# Antibody Fv substitutions against a PemK/MazF family toxin

The target is a type II toxin-antitoxin system PemK/MazF family toxin from Eubacteriales.

Target sequence (residues unprefixed): MGEKGPGQVMLSEHPYLSLSIRKLTNTIKRNGTNYKPGDIVIAKISFSEANSGNAKVRPVLVISTESHNKNRNDLVVLKISSKSISDARWEIVIRDAKQTGLKIPSKIVCDGVKTVCKEDVRFIGRLDRLTLKKVKKNLENLLFGD

Starting Fv (heavy chain H: and light chain L:, each numbered sequentially): VH: QVQLKQSDAELVKPGASVKISCKASGYTSKKQGVHWVKQKPEQGLDWIGYINFKNGDTKYNEKFKDKVTLTADKSSSTASMHLNSLTSEDSAVYFCKRDYSIKEYWGQGTTLTVSS VL: DILMTQSHKFMSTSVGDRVSITCKASQDVDGDLAWYQQKPGRSPKVLIYSLNYNDTGVPDRFTGSGSGTDFTLTISNVQSEDLTDYFCQQYEKLPLTFGVGTKLELK

Structure prediction before any mutation:
């Protein structure tokens, strides 16, 4: 909800606005089940099957396409970390965190590719468009460069 | 709705063995494991170990490795914890816990009293 | 093993107050920290995962903070139902370890 403008009072329309807001809020919650590239979710990530009792609950960035996500039970994701955990070439600082749902300064770890079960995630926000473009270019270089 | 039901409270004598069970009902994730936790008053919570339903693999906290054996029966959706050579130090409430996504499901707890 | 220390077993507060419960790990847990609430005779209930992400349905008056080894659970506008036990837990390394808990009591 942005800042209110200097407009007139519209009380007769506000009762129906409350209903529309609830529907929009429900649509946002349901959008958490139709994932898109750029979505940020909390996910349970196992780093090793041998250590399955030590799965981590962490924010991750969805990078798989909407078509993939709609038709499969899994998502392809990148790790998000507050620390440098890889080569700096593959880490992208999130400078605009306003809509991400992230609560601390964070980096996208582009060589931290994982898959997660779609039913094992909770939507918390979206990455800004400029940073997502950087991620896409970084992934192209990682996977198909050199 | 997922529920975990644990076996009833036990009163046993020192030196005996006991089995505490944990049965899942309702919808559950296909890749679940069961954690076991011990709670004594004023001593907090101790993680005992983990067992994977898919392949039966176990991980034990070293302090319980000689006391506890974890088993799982996939067909009945039941995990079991076997405690041997009971002493008064084993008197506690024992919880099972299964993960489903980022949600945790806990059993109601089983009180074990070891008394002569 | 990573030792989790909650230095205060008891804390007194009043309904409407702001209270902070602290937890210290013996080594860096890389944000793999959870906070649990437990009411008498009940099993634990997770409030916060991954340092500062509230579980679904947990009120915004509960907030987690900290970094490295020092962590805080803050309860703003304390409600009567909040006067119970709170544990921190690390899940960075096995064995999973818990703080001994802090009981919030009415002043």
């Amino acid at each position: 909800m942005g800042e209110k403008g200097p407009g007139q009072v519209m009380l007769s329309e506000h009762p129906y606005l409350s209903l529309s807001i609830r529907k929009l809020t429900n649509t946002i919650k349901r959008n958490g089940t139709n994932y898109k590239p750029g979505d940020i979710v909390i996910a349970k990530i196992s780093f090793s099957e041998a250590n399955s009792g030590n799965a981590k609950v962490r924010p991750v960035l969805v990078i798989s396409t909407e078509s993939h996500n709609k038709n499969r039970n899994d998502l392809v994701v990148l790790k998000i970390s507050s620390k440098s955990i890889s080569d700096a070439r593959w880490e992208i600082v999130i400078r605009d965190a306003k809509q991400t749902g992230l609560k601390i300064p964070s980096k996208i770890v582009c060589d931290g590719v994982k898959t997660v079960c779609k039913e094992d995630v909770r939507f918390i926000g979206r990455l800004d468009r400029l940073t997502l473009k950087k991620v896409k270019k970084n992934l192209e270089n990682l996977l198909f460069g050199d | 709705q997922v529920q975990l039901k644990q076996s009833d409270a036990e009163l046993v004598k020192p030196g005996a063995s006991v089995k505490i069970s944990c049965k899942a009902s309702g919808y559950t994730s296909k890749k679940q494991g069961v954690h076991w936790v011990k709670q004594k008053p004023e001593q907090g919570l101790d993680w005992i170990g983990y067992i994977n339903f898919k392949n039966g693999d176990t991980k034990y906290n070293e302090k319980f490795k000689d006391k506890v054996t974890l088993t799982a029966d996939k067909s009945s959706s039941t995990a079991s914890m076997h405690l041997n050579s009971l002493t008064s130090e084993d008197s506690a409430v024992y919880f099972c816990k299964r993960d489903y996504s980022i949600k945790e499901y806990w059993g109601q707890g089983t009180t074990l009293t070891v008394s002569s | 093993d990573i030792l989790m220390t909650q230095s205060h077993k008891f804390m007194s507060t009043s309904v409407g107050d702001r209270v902070s419960i602290t937890c210290k790990a013996s080594q860096d847990v890389d944000g793999d920290l959870a906070w649990y609430q437990q009411k008498p005779g009940r099993s634990p209930k997770v409030l916060i995962y991954s340092l500062n992400y509230n579980d679904t349905g947990v009120p915004d008056r509960f907030t987690g903070s900290g970094s490295g080894t020092d962590f805080t659970l803050t309860i703003s506008n304390v409600q009567s139902e909040d006067l119970t036990d709170y544990f921190c837990q690390q899940y960075e390394k096995l064995p999973l370890t818990f703080g001994v808990g802090t009981k919030l009591e009415l002043k």

All structures and outcomes here come from computational predictions of the interface, not from measurements.

## H:Ile102Tyr, L:Asp32Glu, L:Tyr49Lys and L:Tyr53Trp

This candidate comes out far behind the starting design in the prediction. Originally, H:Ile102 in CDR-H3 packs against Ile42, Ala43, Val57 and Arg122, while L:Asp32 in CDR-L1 forms salt bridges with Lys56 and Arg58. Framework L:Tyr49 rests on Val57, and L:Tyr53 in CDR-L2 covers Ile42, Pro59, Leu102 and Ile124. The variant has no reliable pose. Added bulk and a charge beside valine may disrupt the fit, but no single substitution can be blamed.

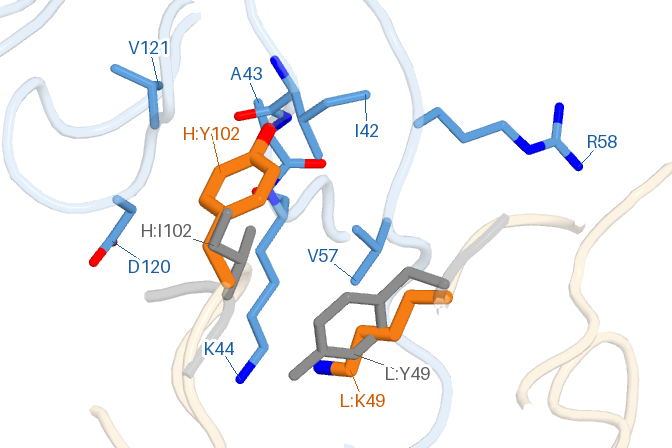
H:Ile102Tyr and L:Tyr49Lys are overlaid on the earlier pose near Ile42, Val57 and Asp120, with old side chains gray, new ones orange and target residues blue. Dashes in these pictures mark polar contacts in a single prediction; some don't hold up in repeat predictions, and the text doesn't count them.

## L:Asp28Met and L:Asp32Leu

The pair is predicted to bind worse. These CDR-L1 aspartates form salt bridges, L:Asp28 with Lys83 and L:Asp32 with Lys56 and Arg58. Hydrophobic side chains cannot balance those positive charges, which may be why the model finds no dependable placement.

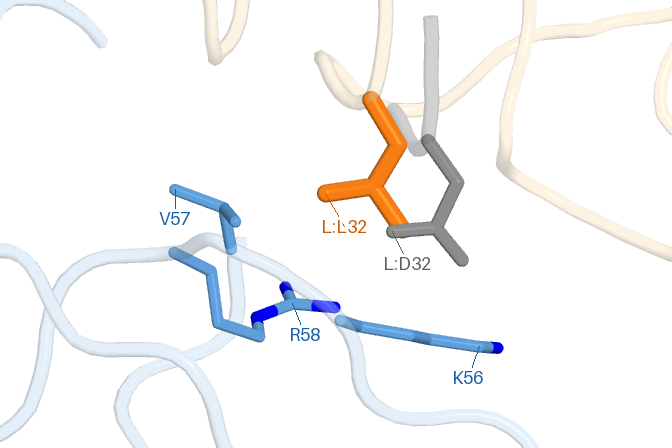
L:Asp32Leu is shown beside Lys56, Val57 and Arg58.

## L:Asn52Asp

This substitution is predicted to be damaging. L:Asn52 in CDR-L2 lies against Lys103 and hydrogen-bonds to it through its own backbone. An acid might seem a natural partner for lysine, yet the pose becomes uncertain, and the contacts do not explain why.

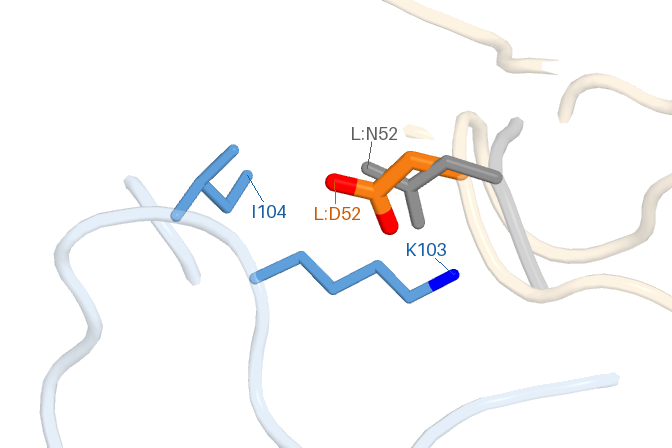
L:Asn52Asp is shown near Lys103 and Ile104.

## H:Tyr27Thr, H:Asn52His, L:Asn52Asp and L:Lys93Trp

Together these are predicted to destabilize the complex severely. H:Tyr27 in CDR-H1 has no lasting target contact, H:Asn52 in CDR-H2 only grazes Ser52, and L:Lys93 in CDR-L3 brushes Asn54. No trustworthy pose emerges. L:Asn52Asp, beside Lys103, is already unfavorable alone, and the contributions of the other three cannot be separated.

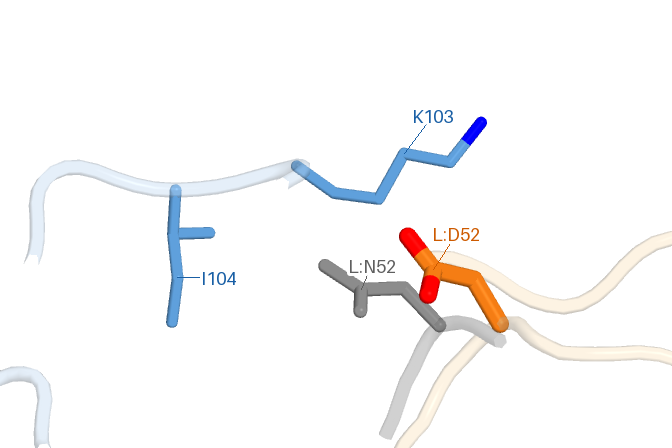
L:Asn52Asp, one of the four substitutions, appears with Lys103 and Ile104.

## L:Asp32Arg

The charge reversal comes out behind in the prediction, without a well-defined pose. It replaces the salt-bridge partner of Lys56 and Arg58 with another positive group, so repulsion is a likely cause. The starting design remains the current lead.

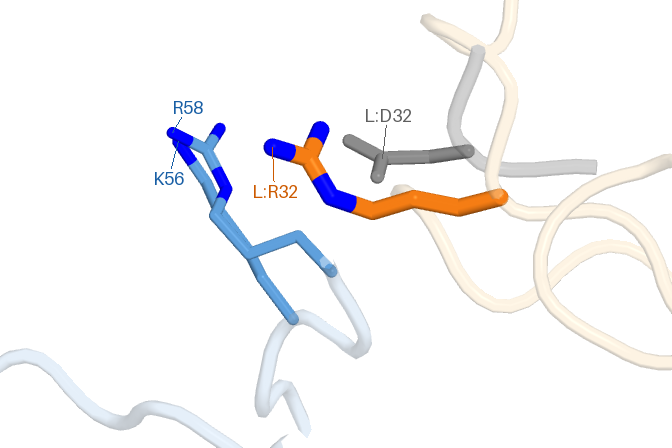
L:Asp32Arg is shown with Lys56 and Arg58.

## L:Asn52Phe

This candidate is predicted to bind better and becomes the current lead. The ring gives up asparagine's backbone hydrogen bond but packs against both Lys103 and Ile104. Neighboring L:Tyr53 gains a hydrogen bond to the Lys103 backbone, while H:Ile102 loses touch with Ala43. Given the aspartate result, this site seems to reward covering lysine's hydrocarbon stem and the adjacent isoleucine more than offering an opposite charge.

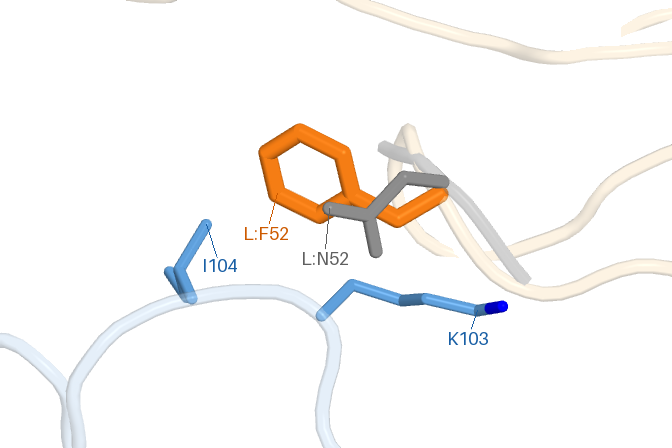
L:Asn52Phe is shown beside Lys103 and Ile104.

## L:Asp30Glu

The longer acid is predicted to be tolerated, with essentially no change, and is not kept. L:Asp30 in CDR-L1 forms salt bridges with Lys56, Arg58 and Lys83, plus a backbone hydrogen bond to Arg58. Glutamate only skims Arg58 and Lys83. A new hydrogen bond from H:Tyr50 to Ser52 may offset part of that loss.

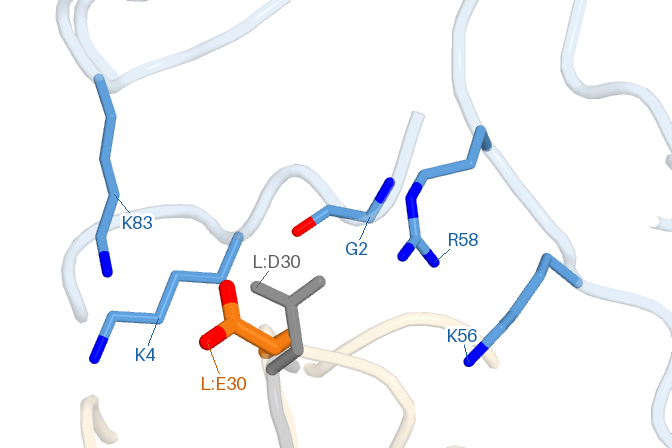
L:Asp30Glu is shown among Lys56, Arg58 and Lys83.

## H:Lys31Trp and L:Leu51Tyr

This pair comes out far ahead in the prediction, and both substitutions enter the current lead. In CDR-L2, L:Leu51 has no steady contact, whereas tyrosine packs against Pro59, Leu102 and Ile104 and hydrogen-bonds to Arg58 and the Ser82 backbone. A ring with a polar tip suits such a mixed surface. In CDR-H1, H:Lys31 grazes Ser46 and Asp120, and tryptophan makes no persistent contact.

The pose shifts: H:Ser101 gains a hydrogen bond to Asp120 and H:Ile102 regains Ala43, while L:Asp30 loses its Lys83 salt bridge. The contacts point toward the tyrosine, but neither substitution is tested alone.

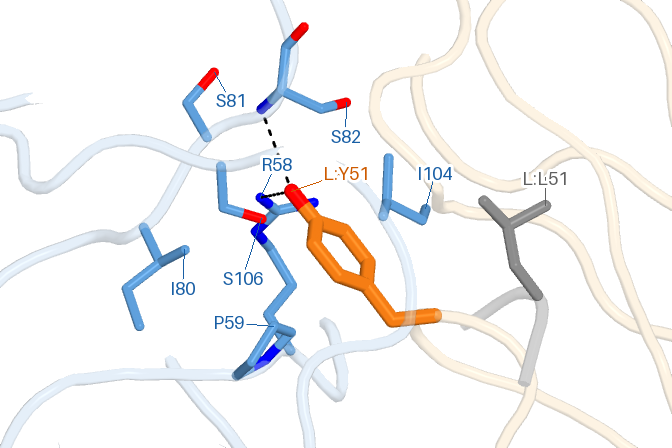
L:Leu51Tyr is shown near Arg58, Pro59, Ser82 and Ile104, with the old binder overlaid on the new pose.

## H:Gly33Asn and L:Asn54Arg

The prediction puts this candidate far behind the current lead. H:Gly33 in CDR-H1 barely reaches Gly53, and asparagine adds a hydrogen bond to that residue's backbone. In CDR-L2, L:Arg54 keeps its predecessor's backbone hydrogen bond to Arg122. However, the pose moves, H:Ile102 loses Ala43 and Val57, and H:Ser101 loses its bond to Asp120. Displacement of CDR-H3 may cost more than the new bond provides.

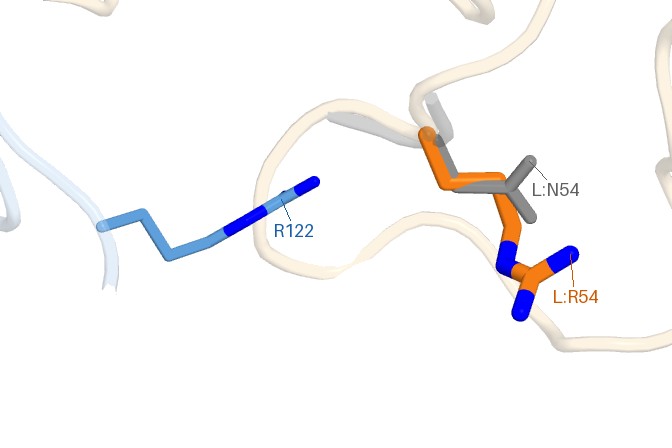
L:Asn54Arg appears beside Arg122, with the old binder placed on the new pose.

## H:Trp31Arg and L:Gly31Asn

These substitutions are predicted to bind much worse. Arginine forms a salt bridge with Asp120, where tryptophan has no steady contact. In CDR-L1, L:Gly31 only brushes Ser82 and Ile104, while asparagine hydrogen-bonds to the first and packs on the second. Despite these and other gains, L:Asp30 loses hydrogen bonds to Arg58 and Ser81, and L:Asp28 comes off Lys83. Disturbance of this acidic loop is a plausible cause.

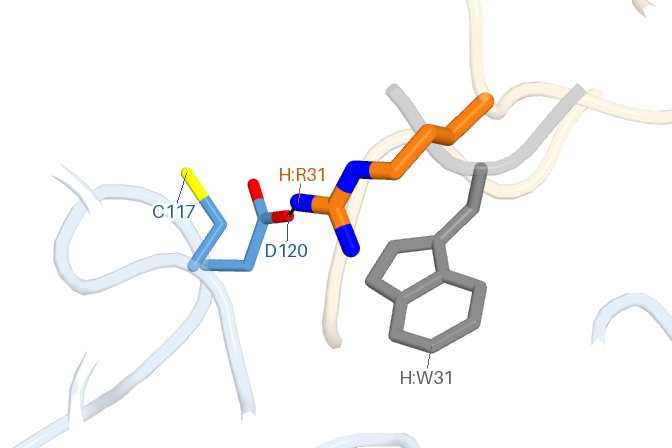
H:Trp31Arg is shown near Cys117 and Asp120, with the old binder overlaid on the new pose.

## H:Tyr100His

Histidine here is predicted to destabilize the complex. H:Tyr100 in CDR-H3 makes only glancing contact with Lys44, and histidine has no stable contact. Adjacent H:Ser101 loses its backbone hydrogen bond to Lys44, suggesting that the tyrosine helps position the loop.

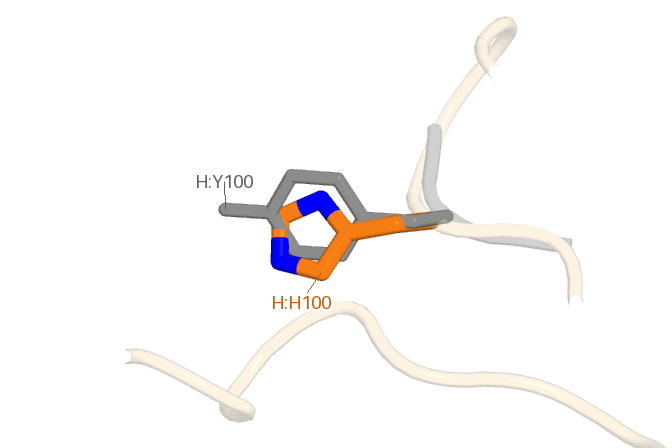
H:Tyr100His is shown with no target residue close enough to be drawn.

## H:Ser101Gln

This candidate falls behind in the prediction. Serine in CDR-H3 hydrogen-bonds to Asp120 and, through its backbone, to Lys44. Glutamine still packs on Asp120 but makes neither bond, and L:Tyr51 loses contact with Leu102. The longer side chain appears to fit poorly in the loop as it stands.

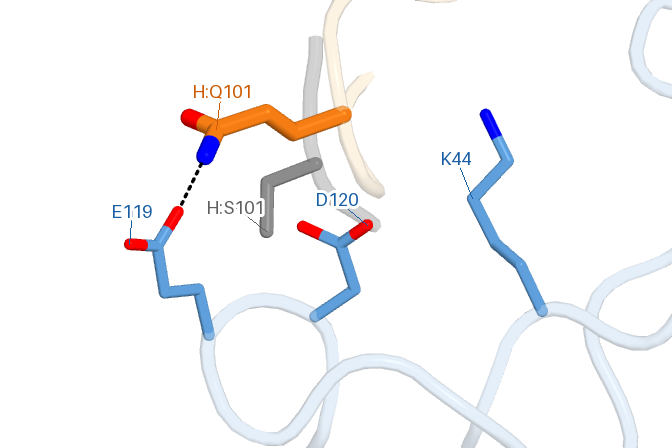
H:Ser101Gln is shown with Lys44, Glu119 and Asp120.

## H:Asp57Asn and L:Asp28Asn

Neutralizing these two acids is predicted to be damaging. In CDR-H2, H:Asn57 reaches the Asn51 backbone with a hydrogen bond that aspartate lacks. L:Asn28 keeps the packing on Lys83 and adds a backbone hydrogen bond to it, while L:Tyr53 loses one to the Leu102 backbone. The contacts give no clear explanation, though weaker attraction to a basic surface is possible.

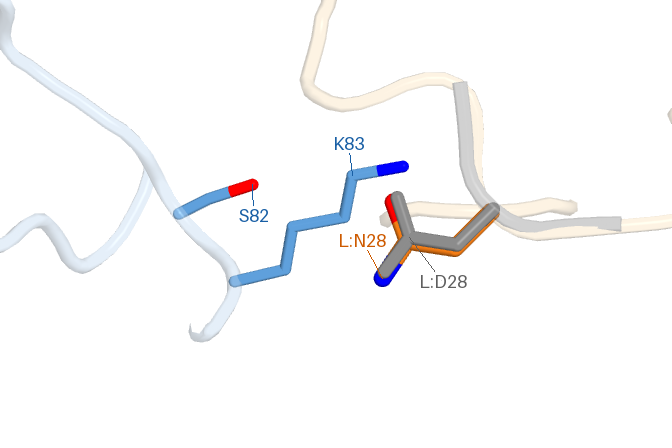
L:Asp28Asn is shown beside Ser82 and Lys83.

## H:Lys30Arg, H:Trp31His, H:Ser101Arg and L:Tyr51Ala

This set is predicted to bind worse. In CDR-H1, H:Arg30 trades a marginal Asp120 contact for packing on Cys117 and a salt bridge with Glu119. H:His31, like tryptophan, has no steady partner. H:Arg101 lies against Glu119 but lacks serine's bonds to Lys44 and Asp120. Alanine removes all of L:Tyr51's contacts with Arg58, Pro59, Ser82, Leu102 and Ile104. These losses probably outweigh the gains, although their shares are unknown.

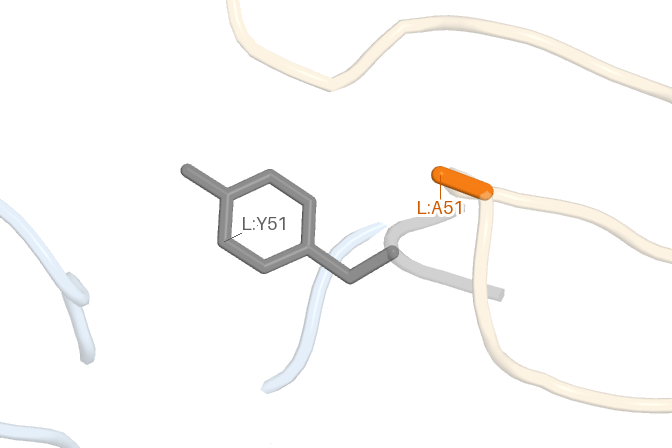
L:Tyr51Ala is shown with the old binder on the new pose and no target residue near enough to draw.

## H:Ser101Gln, H:Ile102Leu, L:Val29Ile and L:Asn54Arg

The combination is predicted to be advantageous and becomes the current lead. H:Leu102 retains isoleucine's contacts with Ala43, Val57 and Arg122 and adds Lys44, Asp120 and Val121. H:Gln101 exchanges Asp120 for packing on Glu119, this time keeping the backbone bond to Lys44. L:Arg54 preserves the bond to Arg122, and neither residue at L:29 in CDR-L1 steadily touches the target. Elsewhere, H:Trp31 reaches Asp120 and H:Lys103 bonds to Lys44, while L:Ser50 loses Val57 and L:Tyr51 its bond to Arg58.

Leucine's different branching may let CDR-H3 settle more closely, but its effect is not isolated. H:Ser101Gln and L:Asn54Arg both appear in earlier unfavorable candidates, so context matters.

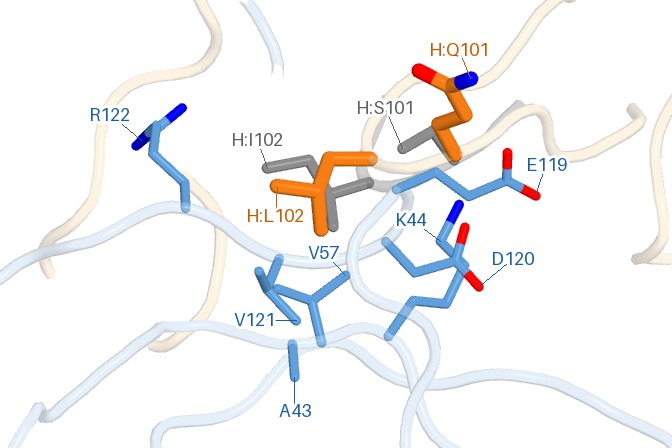
H:Ile102Leu and H:Ser101Gln are shown near Ala43, Lys44, Val57, Glu119, Asp120, Val121 and Arg122.

## The final design and what the predictions favor

This last candidate is the best overall, with a confidently modelled interface, and is predicted to bind far better than the start. It carries H:Lys31Trp, H:Ser101Gln, H:Ile102Leu, L:Val29Ile, L:Leu51Tyr, L:Asn52Phe and L:Asn54Arg.

Final sequence: VH: QVQLKQSDAELVKPGASVKISCKASGYTSKWQGVHWVKQKPEQGLDWIGYINFKNGDTKYNEKFKDKVTLTADKSSSTASMHLNSLTSEDSAVYFCKRDYQLKEYWGQGTTLTVSS VL: DILMTQSHKFMSTSVGDRVSITCKASQDIDGDLAWYQQKPGRSPKVLIYSYFYRDTGVPDRFTGSGSGTDFTLTISNVQSEDLTDYFCQQYEKLPLTFGVGTKLELK

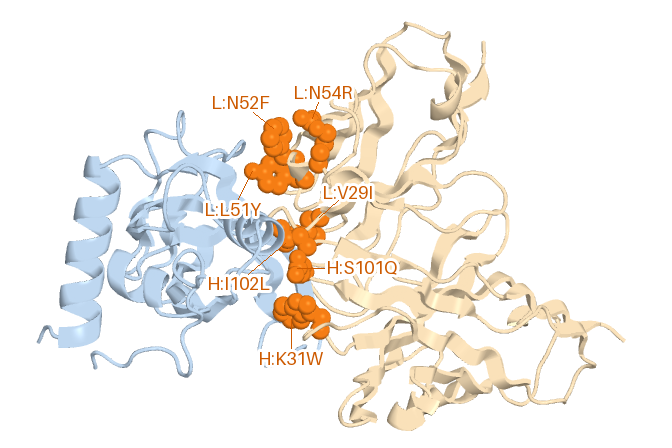
The final complex shows the target in pale blue, the binder in pale orange and side chains that differ from the start as orange spheres.

The predictions favor acids facing the target's basic residues. In the final model, L:Asp32 pairs with Lys56 and Arg58, L:Asp30 with Arg58, L:Glu92 with Lys83 and H:Asp99 with Lys44.

They also favor aromatic cover from CDR-L2, with L:Tyr51 on Lys103 and Ile104, L:Phe52 on Lys103, and L:Tyr53 on Ile42 and Ile124. Val57 is covered by L:Tyr49, L:Tyr91 and an aliphatic side chain at H:102. H:Trp31 ultimately packs against Lys44, Ile45, Ala55 and Asp120, and CDR-H3 holds Lys44 through backbone hydrogen bonds.

The clearest things to avoid are a positive charge at L:32, aspartate at L:52, histidine at H:100 and glutamine at H:101 on its own. Removing CDR-L1 acids or replacing the glycines at H:33 and L:31 also looks risky, though that evidence comes from combined substitutions. In these predictions, a new hydrogen bond or salt bridge tends not to pay when established contacts are lost with it.